Designing a minibinder for a PLD phosphodiesterase domain-containing protein

Target, a PLD phosphodiesterase domain-containing protein from Hydrogenothermaceae (possibly one domain of it): MSKDKIMILSSGDILVEKGIISIESKLLEMLDQTEHDLYIMMYTVSSKPDNFWTKLEELLMKKIGVHFTLESSVKHSNKAIEILKKLDRYDNFNLYFHSGDSPLHAKLIVSDGKRAILGSANISGGGLVQNHEIAVYIEGDKAWTLKNIAKRLIKNL

Starting binder, 65 residues: MKPEDVTAKDLSEVAESLVKHALELGPDQDLFEEIVKSAYEDVKDNPNAKFFFKFLFPDEVKDLN

Predicted structure:
């Protein structure tokens, strides 16, 4: 009997058409469920989808703490950086940039220490292959430890 | 060794291995155990990543060294 719920997520149109739960859909659901804090660690960000950024600002208006970490060794879109700068005006929004000998090639999102998404910033090779993201969703006690990992990584910046 | 001792490198290795094997085998929930076992083989030579992987998926890799 498993203590934690673990499920596979994807972001590709083909994988979603096969009934696999999308990363975006689960992430938006996690934002709706968040009551206390949110830790986001990402390799790259995009100004899309708009509803992600809208929900993130809704959390900030509810005084929920948001900790957003980006990899510094890559260039991010100007539009995404502009959005992050606007959100950084909230006292409860915390923006960090990861640097070090090894880049952060992972996507880690932890909501309330109760639910998490763990994936990679894997970019498929070749210009003929669509880039499909895959992640695992974890709900339960392991998400609390993933929150502590995120906090530790931030502290060591 | 504690899960909180995981570095950005260790986290990335585990995440990349899971994604790699999910893409190779098919990201099917019915294949989850096979995906995890295959991904474990990529990370088991890094002691921190190995420990973290066993923390995340103890039931799937309990019979592996």
């Amino acid at each position: 009997m498993s203590k934690d719920k673990i499920m596979i997520l994807s972001s590709g149109d083909i994988l979603v058409e096969k009934g696999i739960i999308s990363i975006e859909s689960k992430l938006l659901e996690m934002l709706d469920q968040t009551e206390h804090d949110l830790y986001i660690m990402m390799y790259t960000v995009s100004s899309k989808p708009d509803n992600f950024w809208t929900k993130l600002e809704e959390l900030l208006m509810k005084k929920i703490g948001v900790h957003f970490t980006l990899e510094s060794s890559v260039k991010h879109s100007n539009k995404a950086i502009e959005i992050l700068k606007k959100l950084d005006r909230y006292d409860n929004f915390n923006l960090y940039f990861h640097s070090g000998d090894s880049p952060l090639h992972a996507k880690l999102i932890v909501s309330d220490g109760k639910r998490a998404i763990l994936g990679s910033a894997n970019i498929s090779g070749g210009g003929l292959v669509q880039n499909h993201e895959i992640a695992v969703y974890i709900e339960g006690d392991k998400a609390w430890t993933l929150k502590n990992i995120a906090k530790r990584l931030i502290k060591n910046l | 060794m504690k899960p909180e001792d995981v570095t950005a490198k260790d986290l990335s290795e585990v995440a990349e291995s899971l994604v790699k094997h999910a893409l190779e085998l098919g990201p099917d929930q019915d294949l989850f155990e096979e995906i995890v076992k295959s991904a474990y083989e990529d990370v088991k030579d890094n002691p921190n990543a190995k420990f973290f992987f066993k923390f995340l998926f103890p039931d799937e890799v309990k019979d592996l060294n």

The site is largely hydrophobic. The binder's first helix lies across target Leu118, Gly119, Ser120 and Ile134 and reaches the loop carrying His105. Its second helix meets target strand residues Ile6 and Ile8, while its third helix and opening loop rest on a target helix bearing Lys142, Leu146, Ile149 and Arg152. All structures and binding effects here are predicted by computer, not measured.

Problem: The starting binder is the first reference. What happens with leucine in place of Glu4, in the opening loop, and serine in place of Glu16, in the first helix?

Solution: Predicted binding is essentially unchanged, so the reference stays. Leu4 keeps the glutamate's contact with target Asn148 and adds Ile149, while Ser16 loses the hydrogen bond to target His105. The effects may be small or may cancel.

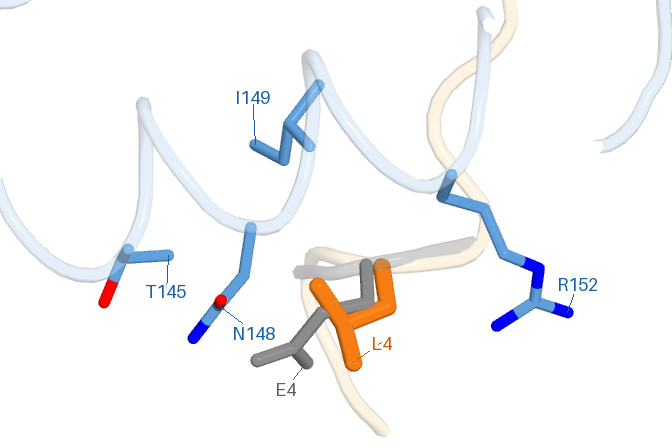
Leucine (orange) in place of Glu4 (gray), with target Thr145, Asn148, Ile149 and Arg152 (blue). Dashes in these pictures mark polar contacts in a single prediction; the text counts only contacts that most of the models share.

Problem: What does leucine in place of Phe32 do in the second helix?

Solution: It is predicted to strengthen binding, and this mutant becomes the reference. Phenylalanine touches target Ile6 and Ile8, and leucine only Ile8. A smaller hydrophobic side chain may fit this strand more comfortably.

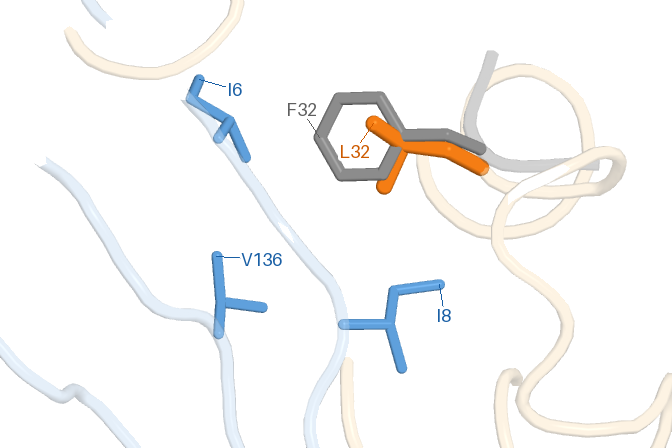
Leucine in place of Phe32, with target Ile6, Ile8 and Val136.

Problem: How does the first helix fare with leucine in place of Glu13 and serine in place of Val19?

Solution: The predicted effect is positive, and both are kept. Position 13 has no lasting target contact either way. Val19 rests against target Ser120 and Ile134, which serine only grazes, and binder Leu11 loses target Ala106. These contacts do not explain the gain, and neither mutation can be credited alone.

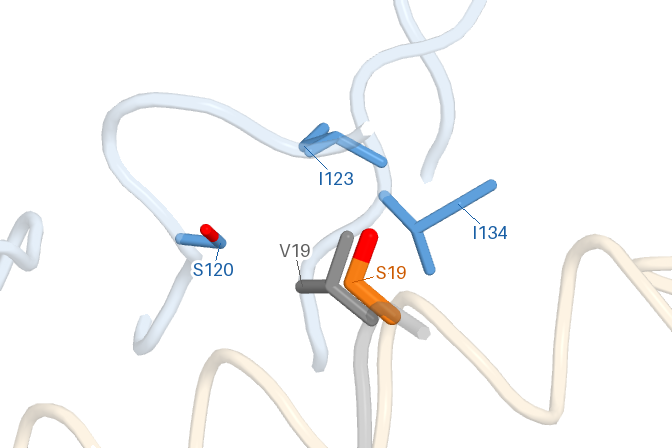
Serine in place of Val19, with target Ser120, Ile123 and Ile134.

Problem: What does leucine in place of Glu4 do by itself?

Solution: Predicted binding is reduced, so glutamate stays. Leucine keeps target Asn148, adding contact with Ile149 and a backbone hydrogen bond to Arg152, which leaves the loss unexplained. Perhaps a negative charge suits the region around that arginine.

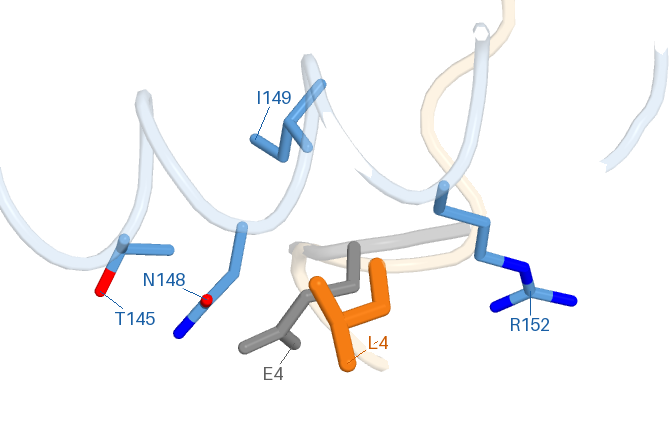
Leucine in place of Glu4, with target Asn148, Ile149 and Arg152.

Problem: What follows from asparagine in place of Leu31, in the second helix?

Solution: Predicted binding is improved, giving a new reference. Neither side chain steadily touches the target, and binder Pro58 loses contact with target Lys142. The interface offers no explanation, so the benefit may arise within the binder.

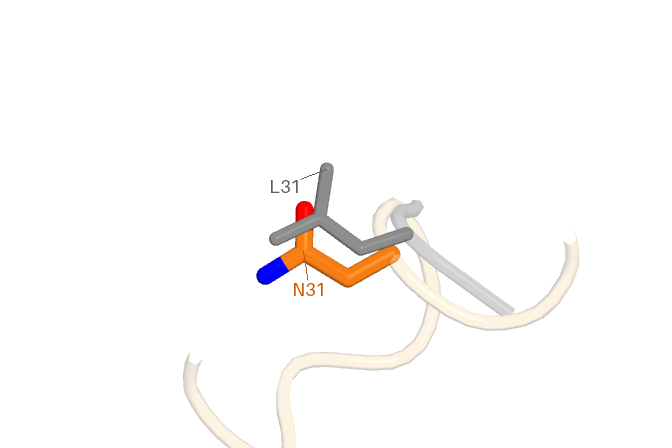
Asparagine in place of Leu31, with no target residue near enough to show.

Problem: What about isoleucine in place of Val6, glutamate in place of Asp10, phenylalanine in place of Asp28 and isoleucine in place of Phe53?

Solution: Together they are predicted to strengthen binding, and all enter the reference. In the loop before the second helix, Asp28 only brushes target Ile8 and Ile20, whereas Phe28 lies against target Glu17 and Ile20. Binder position 6 keeps target Ile149, and helical positions 10 and 53 still lack steady contacts. Binder Leu56 gains target Leu146, and binder Phe57 gains target Val136. Broader hydrophobic packing is a plausible cause, though no mutation is isolated.

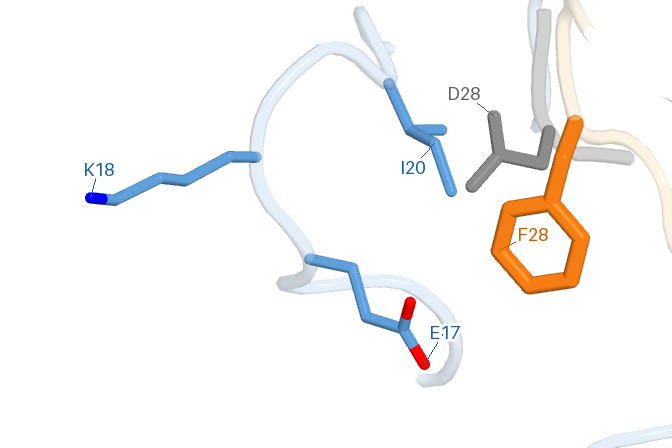
Phenylalanine in place of Asp28, with target Glu17, Lys18 and Ile20.

Problem: What is the effect of tyrosine in place of the binder's Ile6?

Solution: Predicted binding is sharply reduced, and isoleucine stays. It sits against target Ile149, as valine does earlier, while the mutant has no reliable bound arrangement. The large, polar-tipped ring may not fit there.

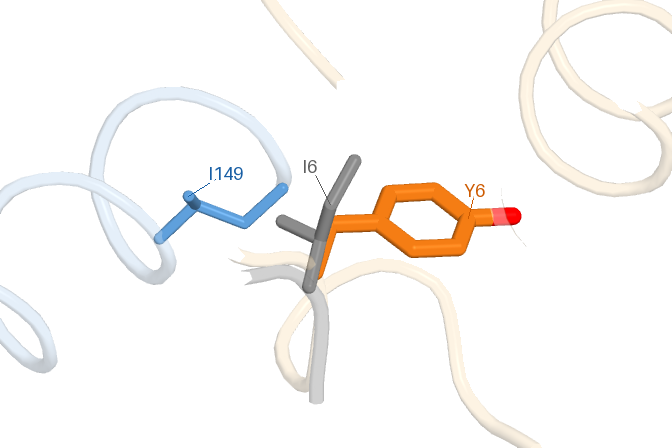
Tyrosine in place of binder Ile6, with target Ile149.

Problem: How does a mutant fare with arginine in place of Glu4, alanine in place of Ser19, phenylalanine in place of Leu23 and threonine in place of Phe52?

Solution: The predicted effect is strongly negative, and none is kept. In the reference, Glu4 lies along the target helix near Arg152, Ser19 now hydrogen-bonds to target Ser120, Leu23 meets target Ile123, His132 and Ile134, and Phe52 covers target Leu118, Leu146 and Ile149. The mutant cannot be placed with confidence. Charge repulsion, a missing hydroxyl, crowding or lost packing could each contribute.

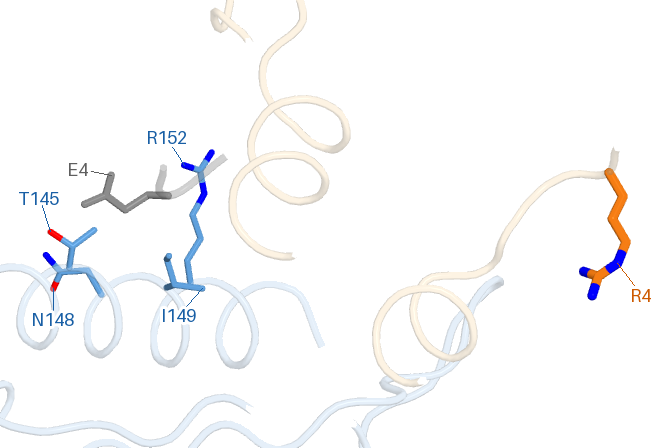
Arginine in place of Glu4, overlaid on the reference pose, with target Asn148, Ile149 and Arg152.

Problem: What does tyrosine in place of Phe52 do in the third helix?

Solution: It is predicted to weaken binding greatly and is dropped. Of target Leu118, Leu146 and Ile149, the ring retains only Ile149. Binder Glu4 also loses target Ile149 and its backbone hydrogen bond to Arg152. New contacts of binder Leu11 and Phe28 with target Ala106 and Lys18, respectively, do not compensate. The hydroxyl is probably costly to bury in this nonpolar patch.

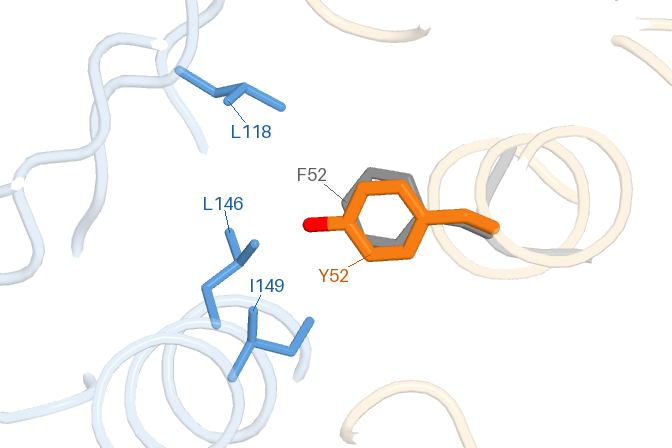
Tyrosine in place of Phe52, with target Leu118, Leu146 and Ile149.

Problem: What happens with serine in place of the loop residue Pro27?

Solution: Predicted binding is much reduced, so proline remains. Proline touches target Leu15 and Ile134, while serine holds neither. Binder Phe28 gains target Ile8 and Ile134, but binder Leu32 and Leu56 lose target Ile8 and Leu146, respectively. Proline's rigid ring may both pack and set the loop's shape.

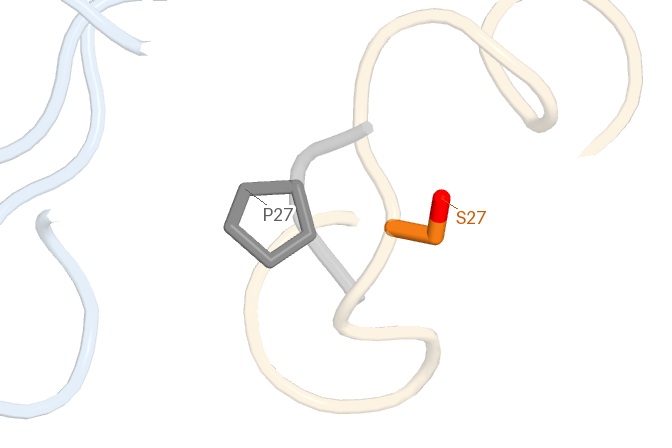
Serine in place of Pro27, with the old binder overlaid on the new pose and no target residue near enough to show.

Problem: What comes of valine in place of Pro3, leucine in place of Lys9, isoleucine in place of Leu11 and tyrosine in place of Ala15?

Solution: The set is predicted to weaken binding severely, and the reference stands. The original residues touch target Thr145, Ser102, Leu118 and Gly119, respectively, while the mutant's placement is uncertain. Tyrosine may be too bulky where alanine approaches the target glycine, although the other mutations could share the blame.

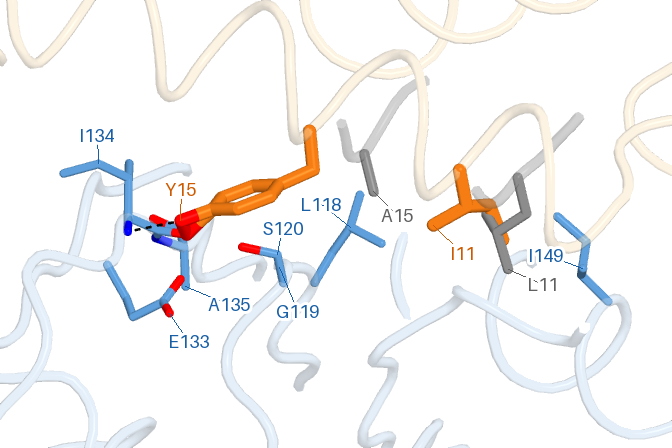
Tyrosine in place of Ala15 and isoleucine in place of Leu11, with target Leu118, Gly119, Ser120 and Ile134.

Problem: What if leucine in place of Glu4 accompanies aspartate in place of Pro58, in the closing loop?

Solution: The predicted effect is strongly negative, and both are discarded. Pro58 touches target Lys142 in the current reference, and aspartate turns this into a salt bridge. Position 4 loses target Thr145, and binder Ser19 loses its hydrogen bond to target Ser120. An exposed charge pair may not repay these losses or proline's lost rigidity.

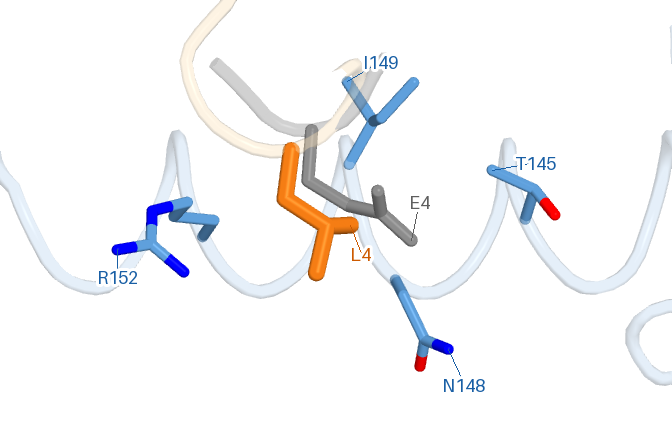
Leucine in place of Glu4, with target Thr145, Asn148, Ile149 and Arg152.

Problem: How does the first helix respond to proline in place of Ala8 and valine in place of Ser19?

Solution: Predicted binding is greatly reduced, so neither is adopted. Pro8 keeps target His98 and adds Leu153. Val19 trades the hydrogen bond to target Ser120 for packing against Ser120 and Ile134, and binder Ala22 loses target Ile134. Proline may distort the helix, or the hydrogen bond may matter.

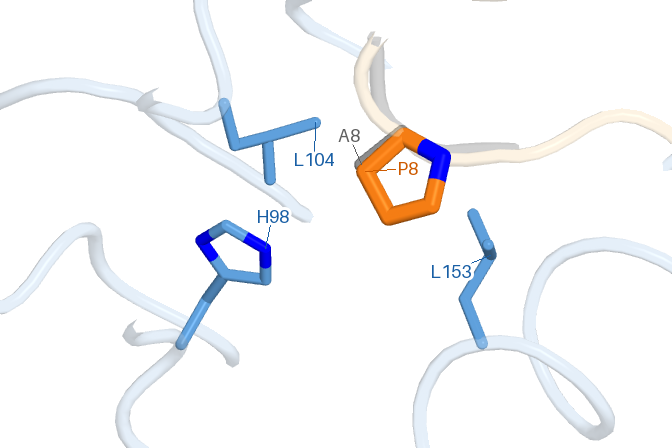
Proline in place of Ala8, with target His98, Leu104 and Leu153.

Problem: What does arginine in place of Ile35 do in the second helix?

Solution: It is predicted to weaken binding markedly, and isoleucine stays. Isoleucine skims target Ile8, while arginine reaches target Ile134. Binder Leu23 loses that same residue, and binder Gln29 loses its hydrogen bond to the backbone of target Ile6. A long, charged side chain probably disrupts this hydrophobic region.

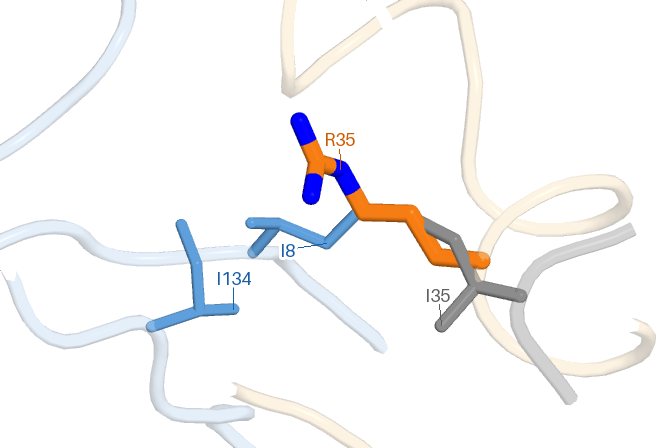
Arginine in place of Ile35, with target Ile8 and Ile134.

Problem: What follows from alanine in place of Glu16?

Solution: Predicted binding is about the same, and the reference is retained. Alanine gives up the hydrogen bond to target His105 and only grazes Ser120. As the earlier serine also suggests, that bond appears to contribute little.

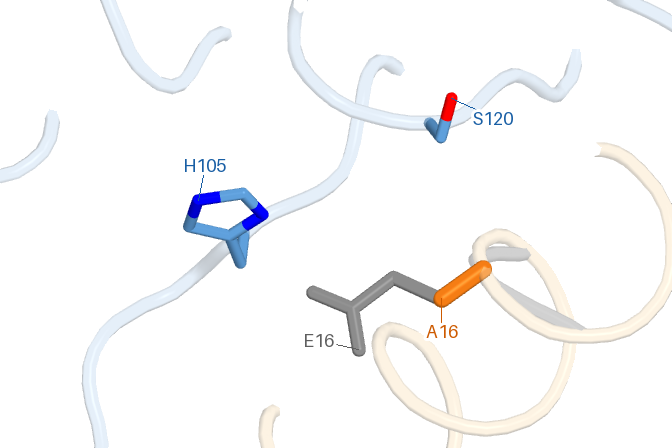
Alanine in place of Glu16, with target His105 and Ser120.

Problem: What happens to the binder with glutamate in place of Ile6, alanine in place of Ser19, lysine in place of Leu32 and leucine in place of Ile35?

Solution: Predicted binding is steeply reduced, and none carries forward. In the reference, position 6 meets target Ile149, Ser19 bonds to target Ser120, and positions 32 and 35 lie by target Ile8. No dependable complex emerges for the mutant. Charges facing these isoleucines are a plausible cause, but the mutations cannot be separated.

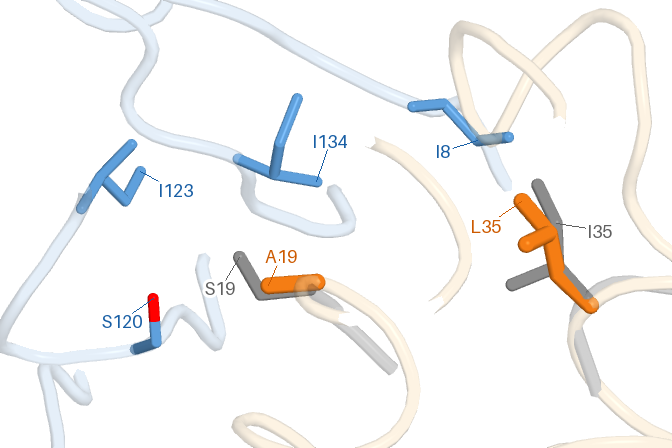
Alanine in place of Ser19 and leucine in place of Ile35, overlaid on the reference pose, with target Ile8, Ser120, Ile123 and Ile134.

The best design carries Ile6, Glu10, Leu13, Ser19, Phe28, Asn31, Leu32 and Ile53, and its predicted binding is greatly improved over the start, with a confidently modelled interface.

Final binder: MKPEDITAKELSLVAESLSKHALELGPFQDNLEEIVKSAYEDVKDNPNAKFFIKFLFPDEVKDLN

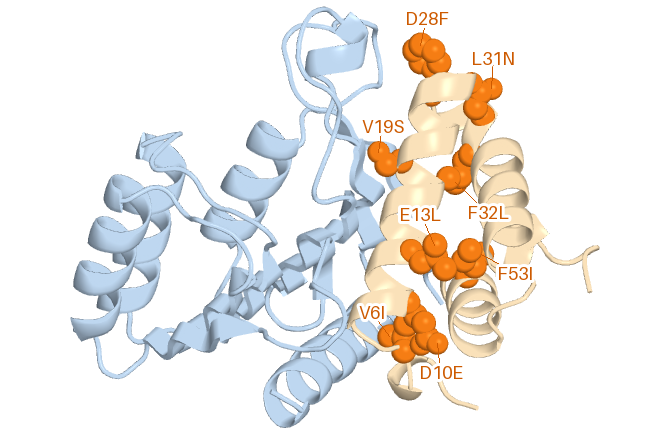
The final complex, with the target pale blue, the binder pale orange and side chains that differ from the start as orange spheres.

Against this target, the predictions favor closely fitted hydrophobic side chains. The clearest cases are binder Phe52 on target Leu118, Leu146 and Ile149, binder Pro27 on target Leu15 and Ile134, binder Leu32 on target Ile8, and a branched aliphatic residue at binder position 6 against target Ile149. Glutamate is preferred to leucine at binder position 4 and asparagine to leucine at 31, while position 16 tolerates a small side chain.

With support only from combined mutations, the predictions also favor binder Phe28 by target Ile20, a small residue at position 15 over target Gly119, and binder Ser19 beside target Ser120. They disfavor tyrosine at binder positions 6 and 52, serine at 27 and arginine at 35, and added contacts alone do not reliably improve predicted binding.